Nanobody variants against a phage gp6-like head-tail connector protein

Our target is the phage gp6-like head-tail connector protein from Sphingomonas: MAEIVSLATAREWLKVDDEISDSLLQSLISTAVQFVADYMERPLTGERGWPDGQLPPPVVHGIRVALIDLFNNPEDPFSNLTALTALVGPYSRPSVG

Our starting nanobody, numbered sequentially along its chain, is: EVQLVESGGGLVQPGGSLRLSCAASGFTVLRLFMGWFRQAPGQEREFVAWIAPFSGDTYYSDSAKGRFTISRDNAKNTVYLQMNSLKPEDTGVYFCAKLNFRKVDTGEGASWGQGTQVTVSS

Predicted complex (target, then binder):
């Protein structure tokens, strides 16, 4: 999961440098990736996901959106999912009522 | 209102085990970094462990690594600290925390419970 987004890429996305440790930043990345996978109701990597972590660009951008949201809203992350839904919806498992 | 209620502390012999619980209300533990700190008399609160939202990634202080396990039960909105191989130096008040991820190691900006006493003595 962490290999989908490198620490360097995450630092660029968040506009941070040494304000956050590698271990904590890796945990934020893993959180964002897992949240998006859960939201889409499908795995992002492995046999049933996209090979070698070659995600569609909108899914990668969804992870970016999720990571930025978590970083900027640590007390209430993922409370507004409009942008995420628009980005990853076409690639998500259909919802059943 | 955010509330954190720790339980499970007590007196235990060296080498023993305890499981601490932290029942949370006013927020969902799955969505936030949660952690445990401890405080010995006359000392500052000391980081013990945290668990990341969703992924469940965990991180431990050097003193806890290998002996303690943080976990959560999302259905019960509860966080646990399983403490094994307890030593007298583990004695202190253990606090559950809803953490600000930017300061997880120091606990700055955290919401705290009232703590549960753990005493390890022969």
């Amino acid at each position: 999961m962490a290999e989908i987004v490198s620490l360097a890429t995450a630092r660029e996305w968040l506009k941070v440098d040494d304000e956050i440790s590698d271990s904590l930043l890796q945990s934020l990345i893993s959180t964002a990736v897992q949240f998006v996978a859960d939201y889409m109701e499908r795995p992002l990597t492995g046999e049933r996901g996209w090979p070698d972590g070659q995600l569609p660009p909108p899914v990668v951008h969804g992870i970016r959106v999720a990571l930025i949201d978590l970083f900027n809203n640590p007390e209430d992350p993922f409370s507004n999912l409009t942008a995420l839904t628009a980005l990853v919806g076409p690639y998500s498992r259909p919802s059943v009522g | 209102e955010v509330q954190l209620v720790e339980s499970g502390g007590g007196l235990v012999q060296p080498g023993g085990s305890l499981r601490l619980s932290c029942a949370a209300s006013g927020f969902t533990v799955l969505r936030l970094f949660m952690g445990w700190f401890r405080q010995a008399p006359g000392q500052e609160r000391e980081f013990v462990a945290w668990i990341a939202p969703f992924s469940g990634d965990t991180y431990y202080s050097d003193s806890a690594k290998g002996r303690f396990t943080i976990s959560r039960d999302n259905a019960k909105n509860t966080v646990y600290l399983q403490m094994n191989s307890l030593k007298p130096e583990d004695t202190g008040v253990y606090f559950c925390a809803k953490l600000n991820f930017r300061k997880v190691d120091t606990g700055e900006g955290a919401s705290w419970g009232q703590g549960t006493q753990v005493t390890v003595s022969s």

The structures and outcomes here are all computed predictions, with no affinity measurements behind them.

We begin with p.Ser55Arg in the binder's CDR2, and the predicted effect is negative. Ser55 rests against Ser30 on a target helix, and with arginine in its place the complex has no reliable pose. A long, charged side chain may be hard to fit where a small one sits so close to the helix. The starting design remains the incumbent, the best so far.

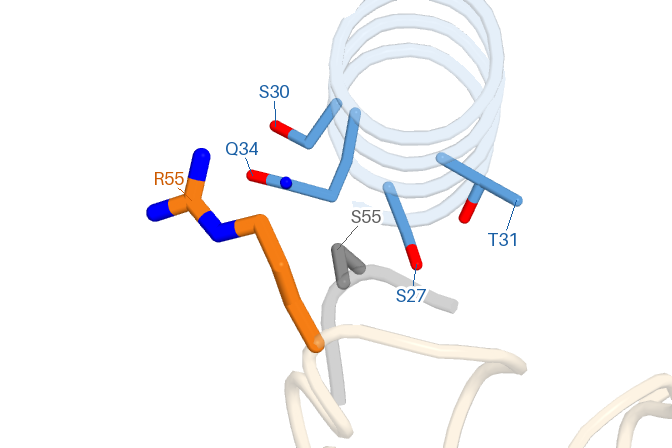
The p.Ser55Arg site, with the old side chain in gray, the new one in orange, and target Ser27, Ser30, Thr31 and Gln34 in blue. The close-ups each come from a single predicted structure, whose polar contacts are dashed; only those that persist from model to model count as bonds in the text.

Nearby in CDR2, p.Asp57Asn scores below the incumbent. Asp57 forms a hydrogen bond with target Ser30, while the asparagine candidate cannot be placed with confidence. The two side chains are almost the same size, which suggests that the charged carboxylate is the better partner for the serine hydroxyl.

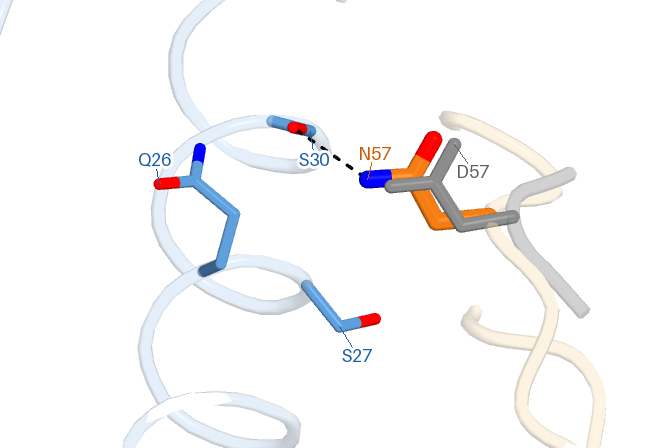
The mutation p.Asp57Asn beside target Gln26, Ser27 and Ser30.

Moving to CDR1, p.Arg31Val is predicted to weaken binding. The binder's Arg31 hydrogen bonds to the backbone of Pro77 and Phe78 in a target loop. We have no dependable structure with valine, but its short hydrocarbon side chain cannot donate such bonds, a plausible reason for the loss.

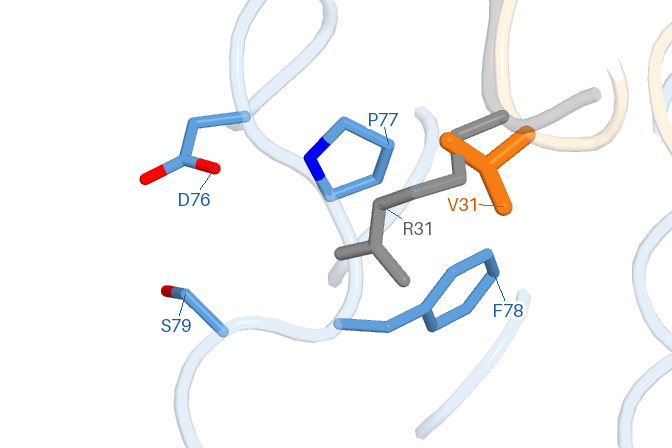
The mutation p.Arg31Val with target Asp76, Pro77, Phe78 and Ser79.

The next candidate combines p.Trp50Asn in CDR2 with p.Arg102Trp in CDR3, and it ranks worse. In the incumbent, Trp50 lies against target Leu24 and Ser27, while Arg102 touches target Phe71 and hydrogen bonds to its backbone. The new arrangement is uncertain, and either mutation could be responsible.

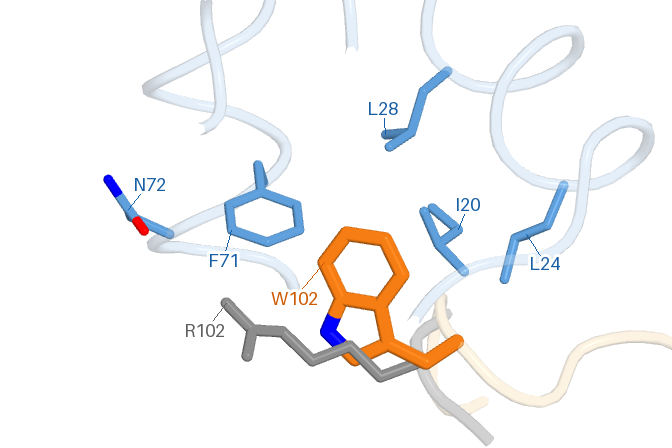
The p.Arg102Trp site with target Ile20, Leu24, Leu28, Phe71 and Asn72.

Pairing p.Arg31Met with p.Trp50Ile also has a negative predicted effect. Methionine lacks the donors that arginine offers the target loop, and isoleucine is hydrophobic but lacks the broad ring that covers target Leu24 and Ser27. Without a trustworthy pose we cannot say how either settles, and the pair does not separate their costs.

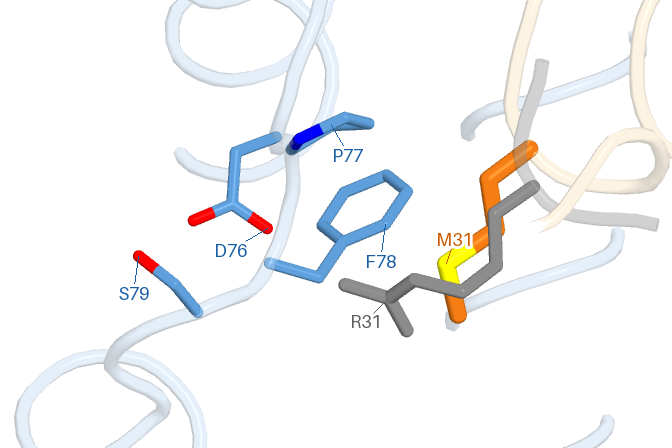
The p.Arg31Met site alongside target Asp76 through Ser79.

With p.Phe54Leu and p.Phe101Gly together, the candidate scores below the incumbent. Phe54 in CDR2 normally meets target Thr31, Gln34, Phe35 and Phe78, and Phe101 in CDR3 meets target Leu28, Phe71 and Pro74. Removing both rings probably sacrifices much hydrophobic packing, although the resulting model is too uncertain to show it.

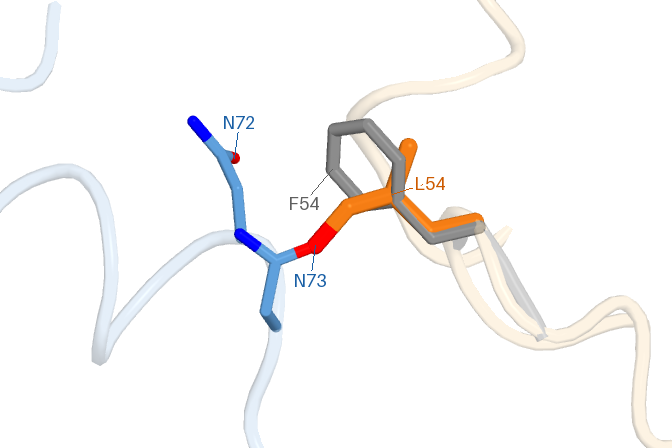
The p.Phe54Leu site, with the old binder laid onto the new pose and target Asn72 and Asn73 drawn.

Now take p.Phe101Trp alone: predicted affinity increases greatly. Tryptophan keeps the contacts with target Leu28, Phe71 and Pro74, extends to Ile20 and Leu24, and adds a hydrogen bond to the backbone of Leu70. An indole seems to suit this patch because it offers both a larger hydrophobic face and an NH donor, which phenylalanine lacks. Next door, the binder's Arg102 shifts its packing from target Phe71 to Pro74. This candidate becomes the incumbent.

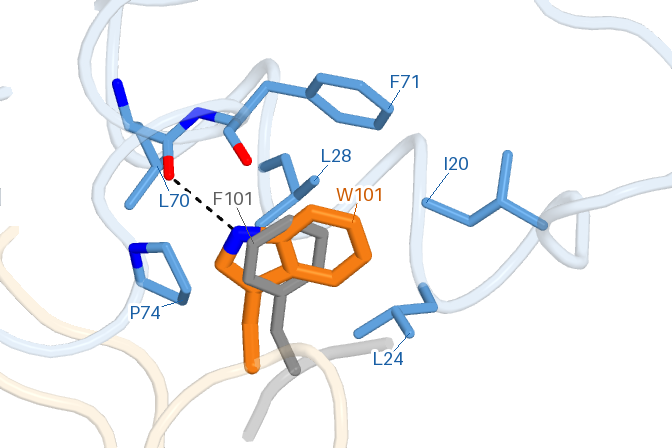
The mutation p.Phe101Trp among target Ile20, Leu24, Leu28, Leu70, Phe71 and Pro74.

On that background, p.Trp50Asn with p.Asp57His ranks far worse. The mutations remove the ring lying on target Leu24 and Ser27 and the carboxylate bonded to target Ser30, and no convincing pose emerges. CDR2 may lose its hold along this helix, but we cannot divide the blame.

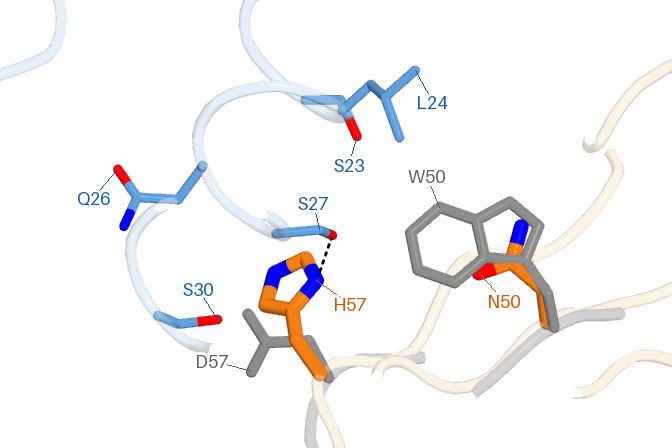
The mutations p.Asp57His and p.Trp50Asn with target Ser23, Leu24, Gln26, Ser27 and Ser30.

For p.Phe54Lys, the predicted effect is strongly negative. The incumbent's Phe54 nestles against target Gln34, Phe35 and Phe78. Where lysine would sit is unresolved, but a flexible, charged chain is presumably a poor substitute for a ring among aromatic neighbours.

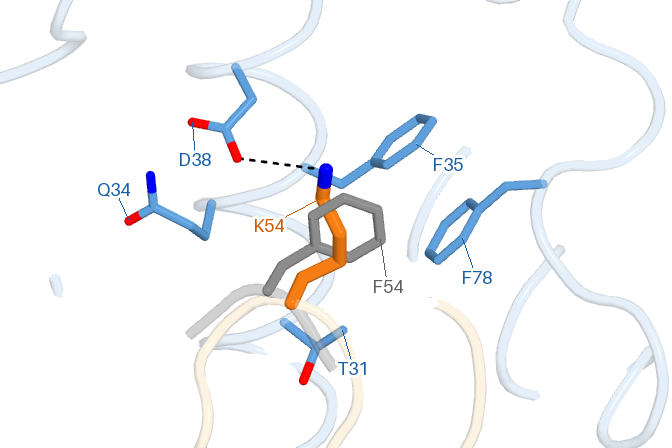
The mutation p.Phe54Lys with target Thr31, Gln34, Phe35, Asp38 and Phe78.

A candidate carrying p.Phe54Gly and p.Trp101Phe scores far below the incumbent. Glycine leaves no side chain to meet target Phe35 and Phe78, and phenylalanine replaces the indole that reaches target Ile20, Leu24 and Leu70. Both changes could contribute, and the modelled placement is too doubtful to tell us more.

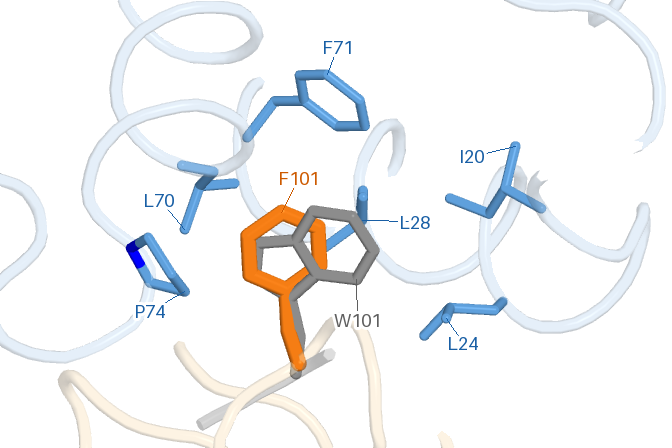
The p.Trp101Phe site with target Ile20, Leu24, Leu28, Leu70, Phe71 and Pro74.

Back in CDR1, p.Leu30Arg together with p.Leu32Tyr is predicted to strengthen binding. The binder's Leu30 has no consistent partner, whereas Arg30 forms a salt bridge with target Asp38. Leu32 leans on target Pro77, and Tyr32 only grazes Glu75, Asp76 and Pro77 in that loop. Elsewhere, binder Tyr59 gains contact with target Ser23, and binder Arg31 loses its hydrogen bond to the backbone of target Phe78. The new charge pair is an appealing explanation, but neither mutation is tested alone. Both pass into the new incumbent.

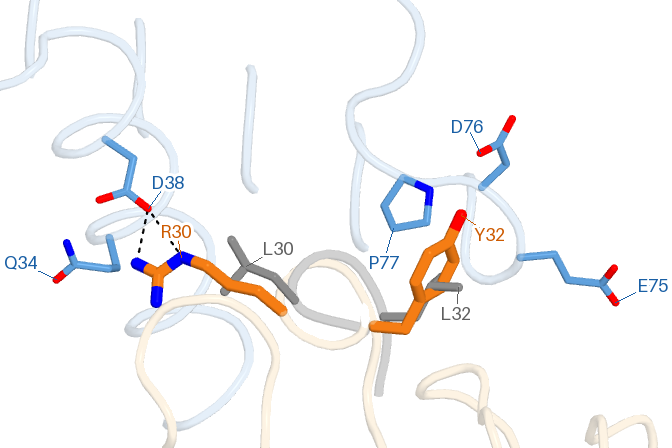
The mutations p.Leu32Tyr and p.Leu30Arg with target Gln34, Asp38, Glu75, Asp76 and Pro77.

When p.Pro53Asn and p.Phe54Thr are introduced together, predicted affinity decreases sharply. Pro53 sits against target Thr31 and hydrogen bonds to it through its own backbone, while Phe54 covers the adjacent aromatic patch. This candidate has no well-defined binding mode. Losing proline may loosen the CDR2 turn, and threonine is probably too small to replace the ring.

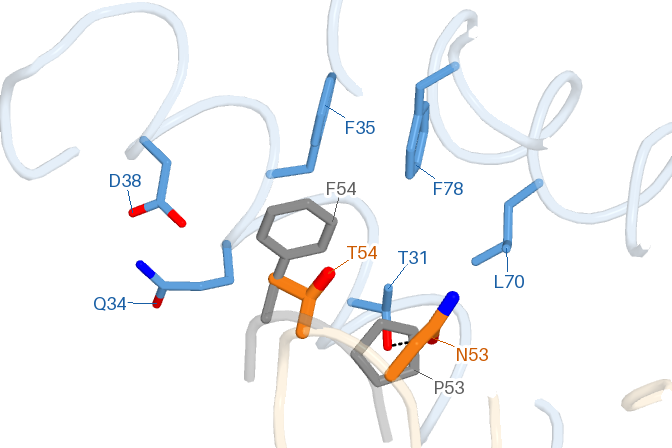
The mutations p.Phe54Thr and p.Pro53Asn with target Thr31, Gln34, Phe35, Asp38, Leu70 and Phe78.

In CDR3, p.Arg102Gly ranks far worse. The incumbent's Arg102 hydrogen bonds to the backbone of target Phe71, and the glycine version yields no credible complex. The cost could come from losing that bond, from extra flexibility right beside the binder's Trp101, or from both.

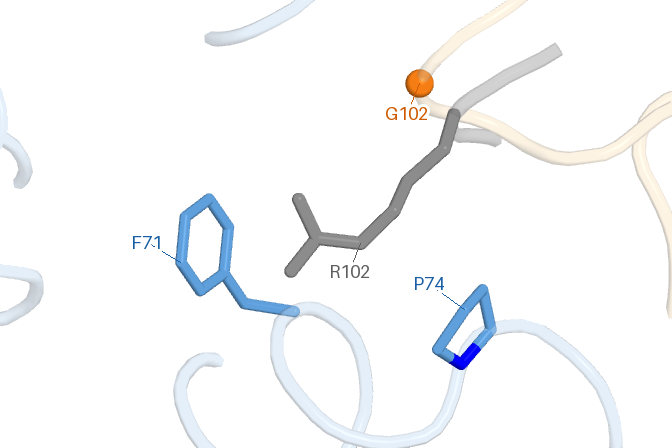
The mutation p.Arg102Gly near target Phe71 and Pro74.

What about p.Phe54Trp? It scores below the incumbent. Tryptophan retains the contacts with target Thr31, Gln34, Phe35 and Phe78 and even adds Asp38, so the contacts alone do not explain the result. Perhaps the larger ring fits less comfortably; touching more of the target does not guarantee a better design.

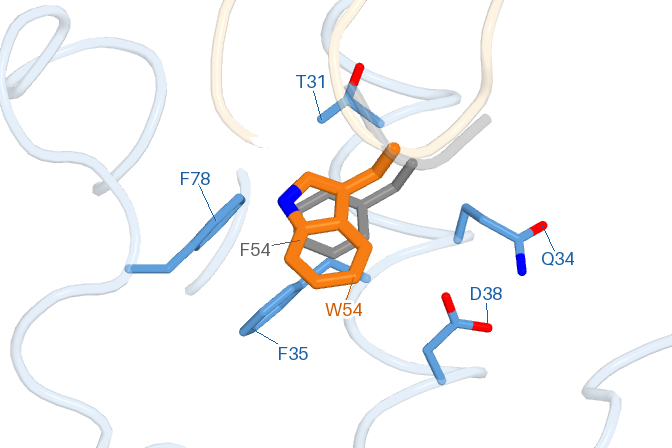
The mutation p.Phe54Trp against target Thr31, Gln34, Phe35, Asp38 and Phe78.

The reversal p.Trp101Phe, this time by itself, is predicted to weaken binding greatly. Phenylalanine still meets target Leu28, Phe71 and Pro74, but it gives up the packing with Ile20, Leu24 and Leu70 and the hydrogen bonds to the Leu70 and Phe71 backbone. The binder's Arg102 regains packing against target Phe71, evidently without compensating. This supports our reading that the indole's reach and donor group matter, and Trp101 stays.

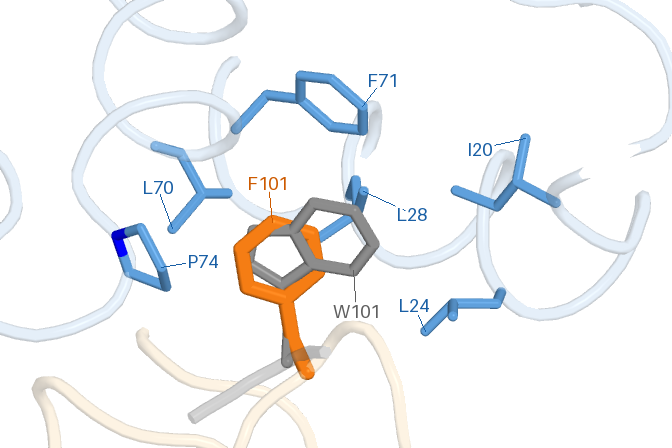
The reversal p.Trp101Phe among target Ile20, Leu24, Leu28, Leu70, Phe71 and Pro74.

Further along CDR3, p.Lys103Ser has a positive predicted effect. Neither lysine nor serine keeps a steady contact with the target, and the contact gained is elsewhere, between binder Asp57 and target Ser27. An indirect effect on loop shape or charge is possible, but the contacts give no clear reason. Ser103 joins the incumbent.

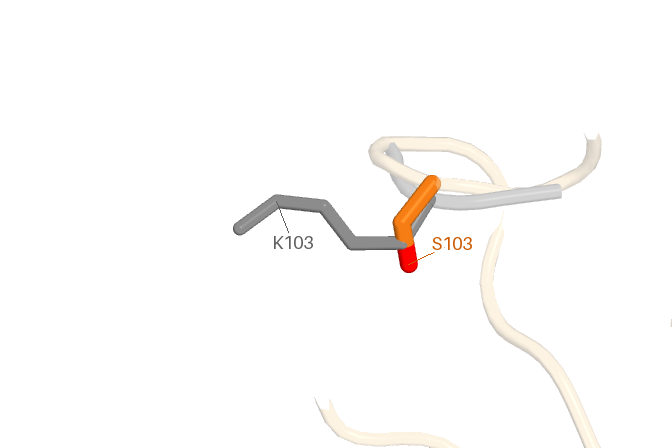
The p.Lys103Ser site, with no target residue close enough to be drawn.

With p.Ala52Ser in CDR2, predicted affinity is essentially unchanged. Both side chains just brush target Ser27 and Thr31. The binder's Ser55 picks up a hydrogen bond to the backbone of target Thr31, with no apparent net benefit, so the incumbent keeps Ala52.

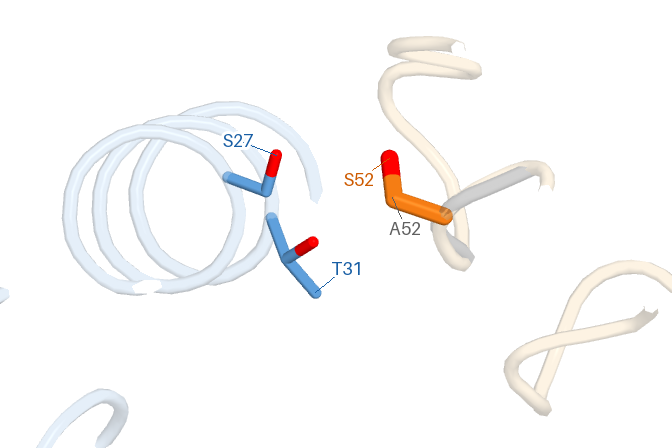
The mutation p.Ala52Ser beside target Ser27 and Thr31.

The best design overall therefore carries p.Leu30Arg, p.Leu32Tyr, p.Phe101Trp and p.Lys103Ser. It ranks far better than the start, and its interface is predicted with confidence. Here is its sequence: EVQLVESGGGLVQPGGSLRLSCAASGFTVRRYFMGWFRQAPGQEREFVAWIAPFSGDTYYSDSAKGRFTISRDNAKNTVYLQMNSLKPEDTGVYFCAKLNWRSVDTGEGASWGQGTQVTVSS

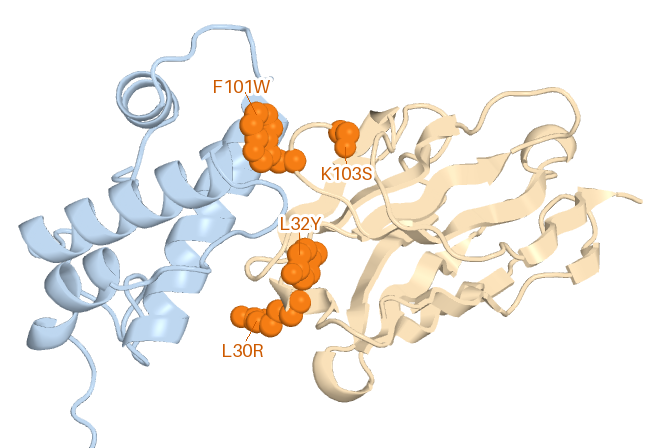
The whole final complex, with the target in pale blue, the binder in pale orange, and side chains that differ from the start as orange spheres.

So what does this target want from a binder? Above all, the predictions favor aromatic side chains matched to their sites. At binder position 101 they favor tryptophan, which spans target Ile20, Leu24, Leu28, Phe71 and Pro74 and hydrogen bonds to the target backbone. At position 54 they favor phenylalanine, set against target Gln34, Phe35 and Phe78, over both lysine and the larger tryptophan.

Around those anchors, binder Phe33, Trp50 and Val104 cover target Leu24, and Pro53 meets target Thr31, though none of these is tested in isolation. Opposite target Ser30, the predictions favor a small serine at binder position 55 and an acidic aspartate at 57. They favor keeping arginine at 31 and 102, even though the hydrogen bonds these make to the target backbone do not persist in the final model. They also favor binder Arg30, facing target Asp38, in combination with Tyr32, and serine over lysine at 103.

The changes to avoid, on these predictions, are shrinking Trp101, putting charge or extra bulk at 54, placing arginine at 55, neutralizing Asp57, and cutting back Arg31 or Arg102. Every paired change that replaces Trp50 or Pro53 also ranks worse, so both are best left in place.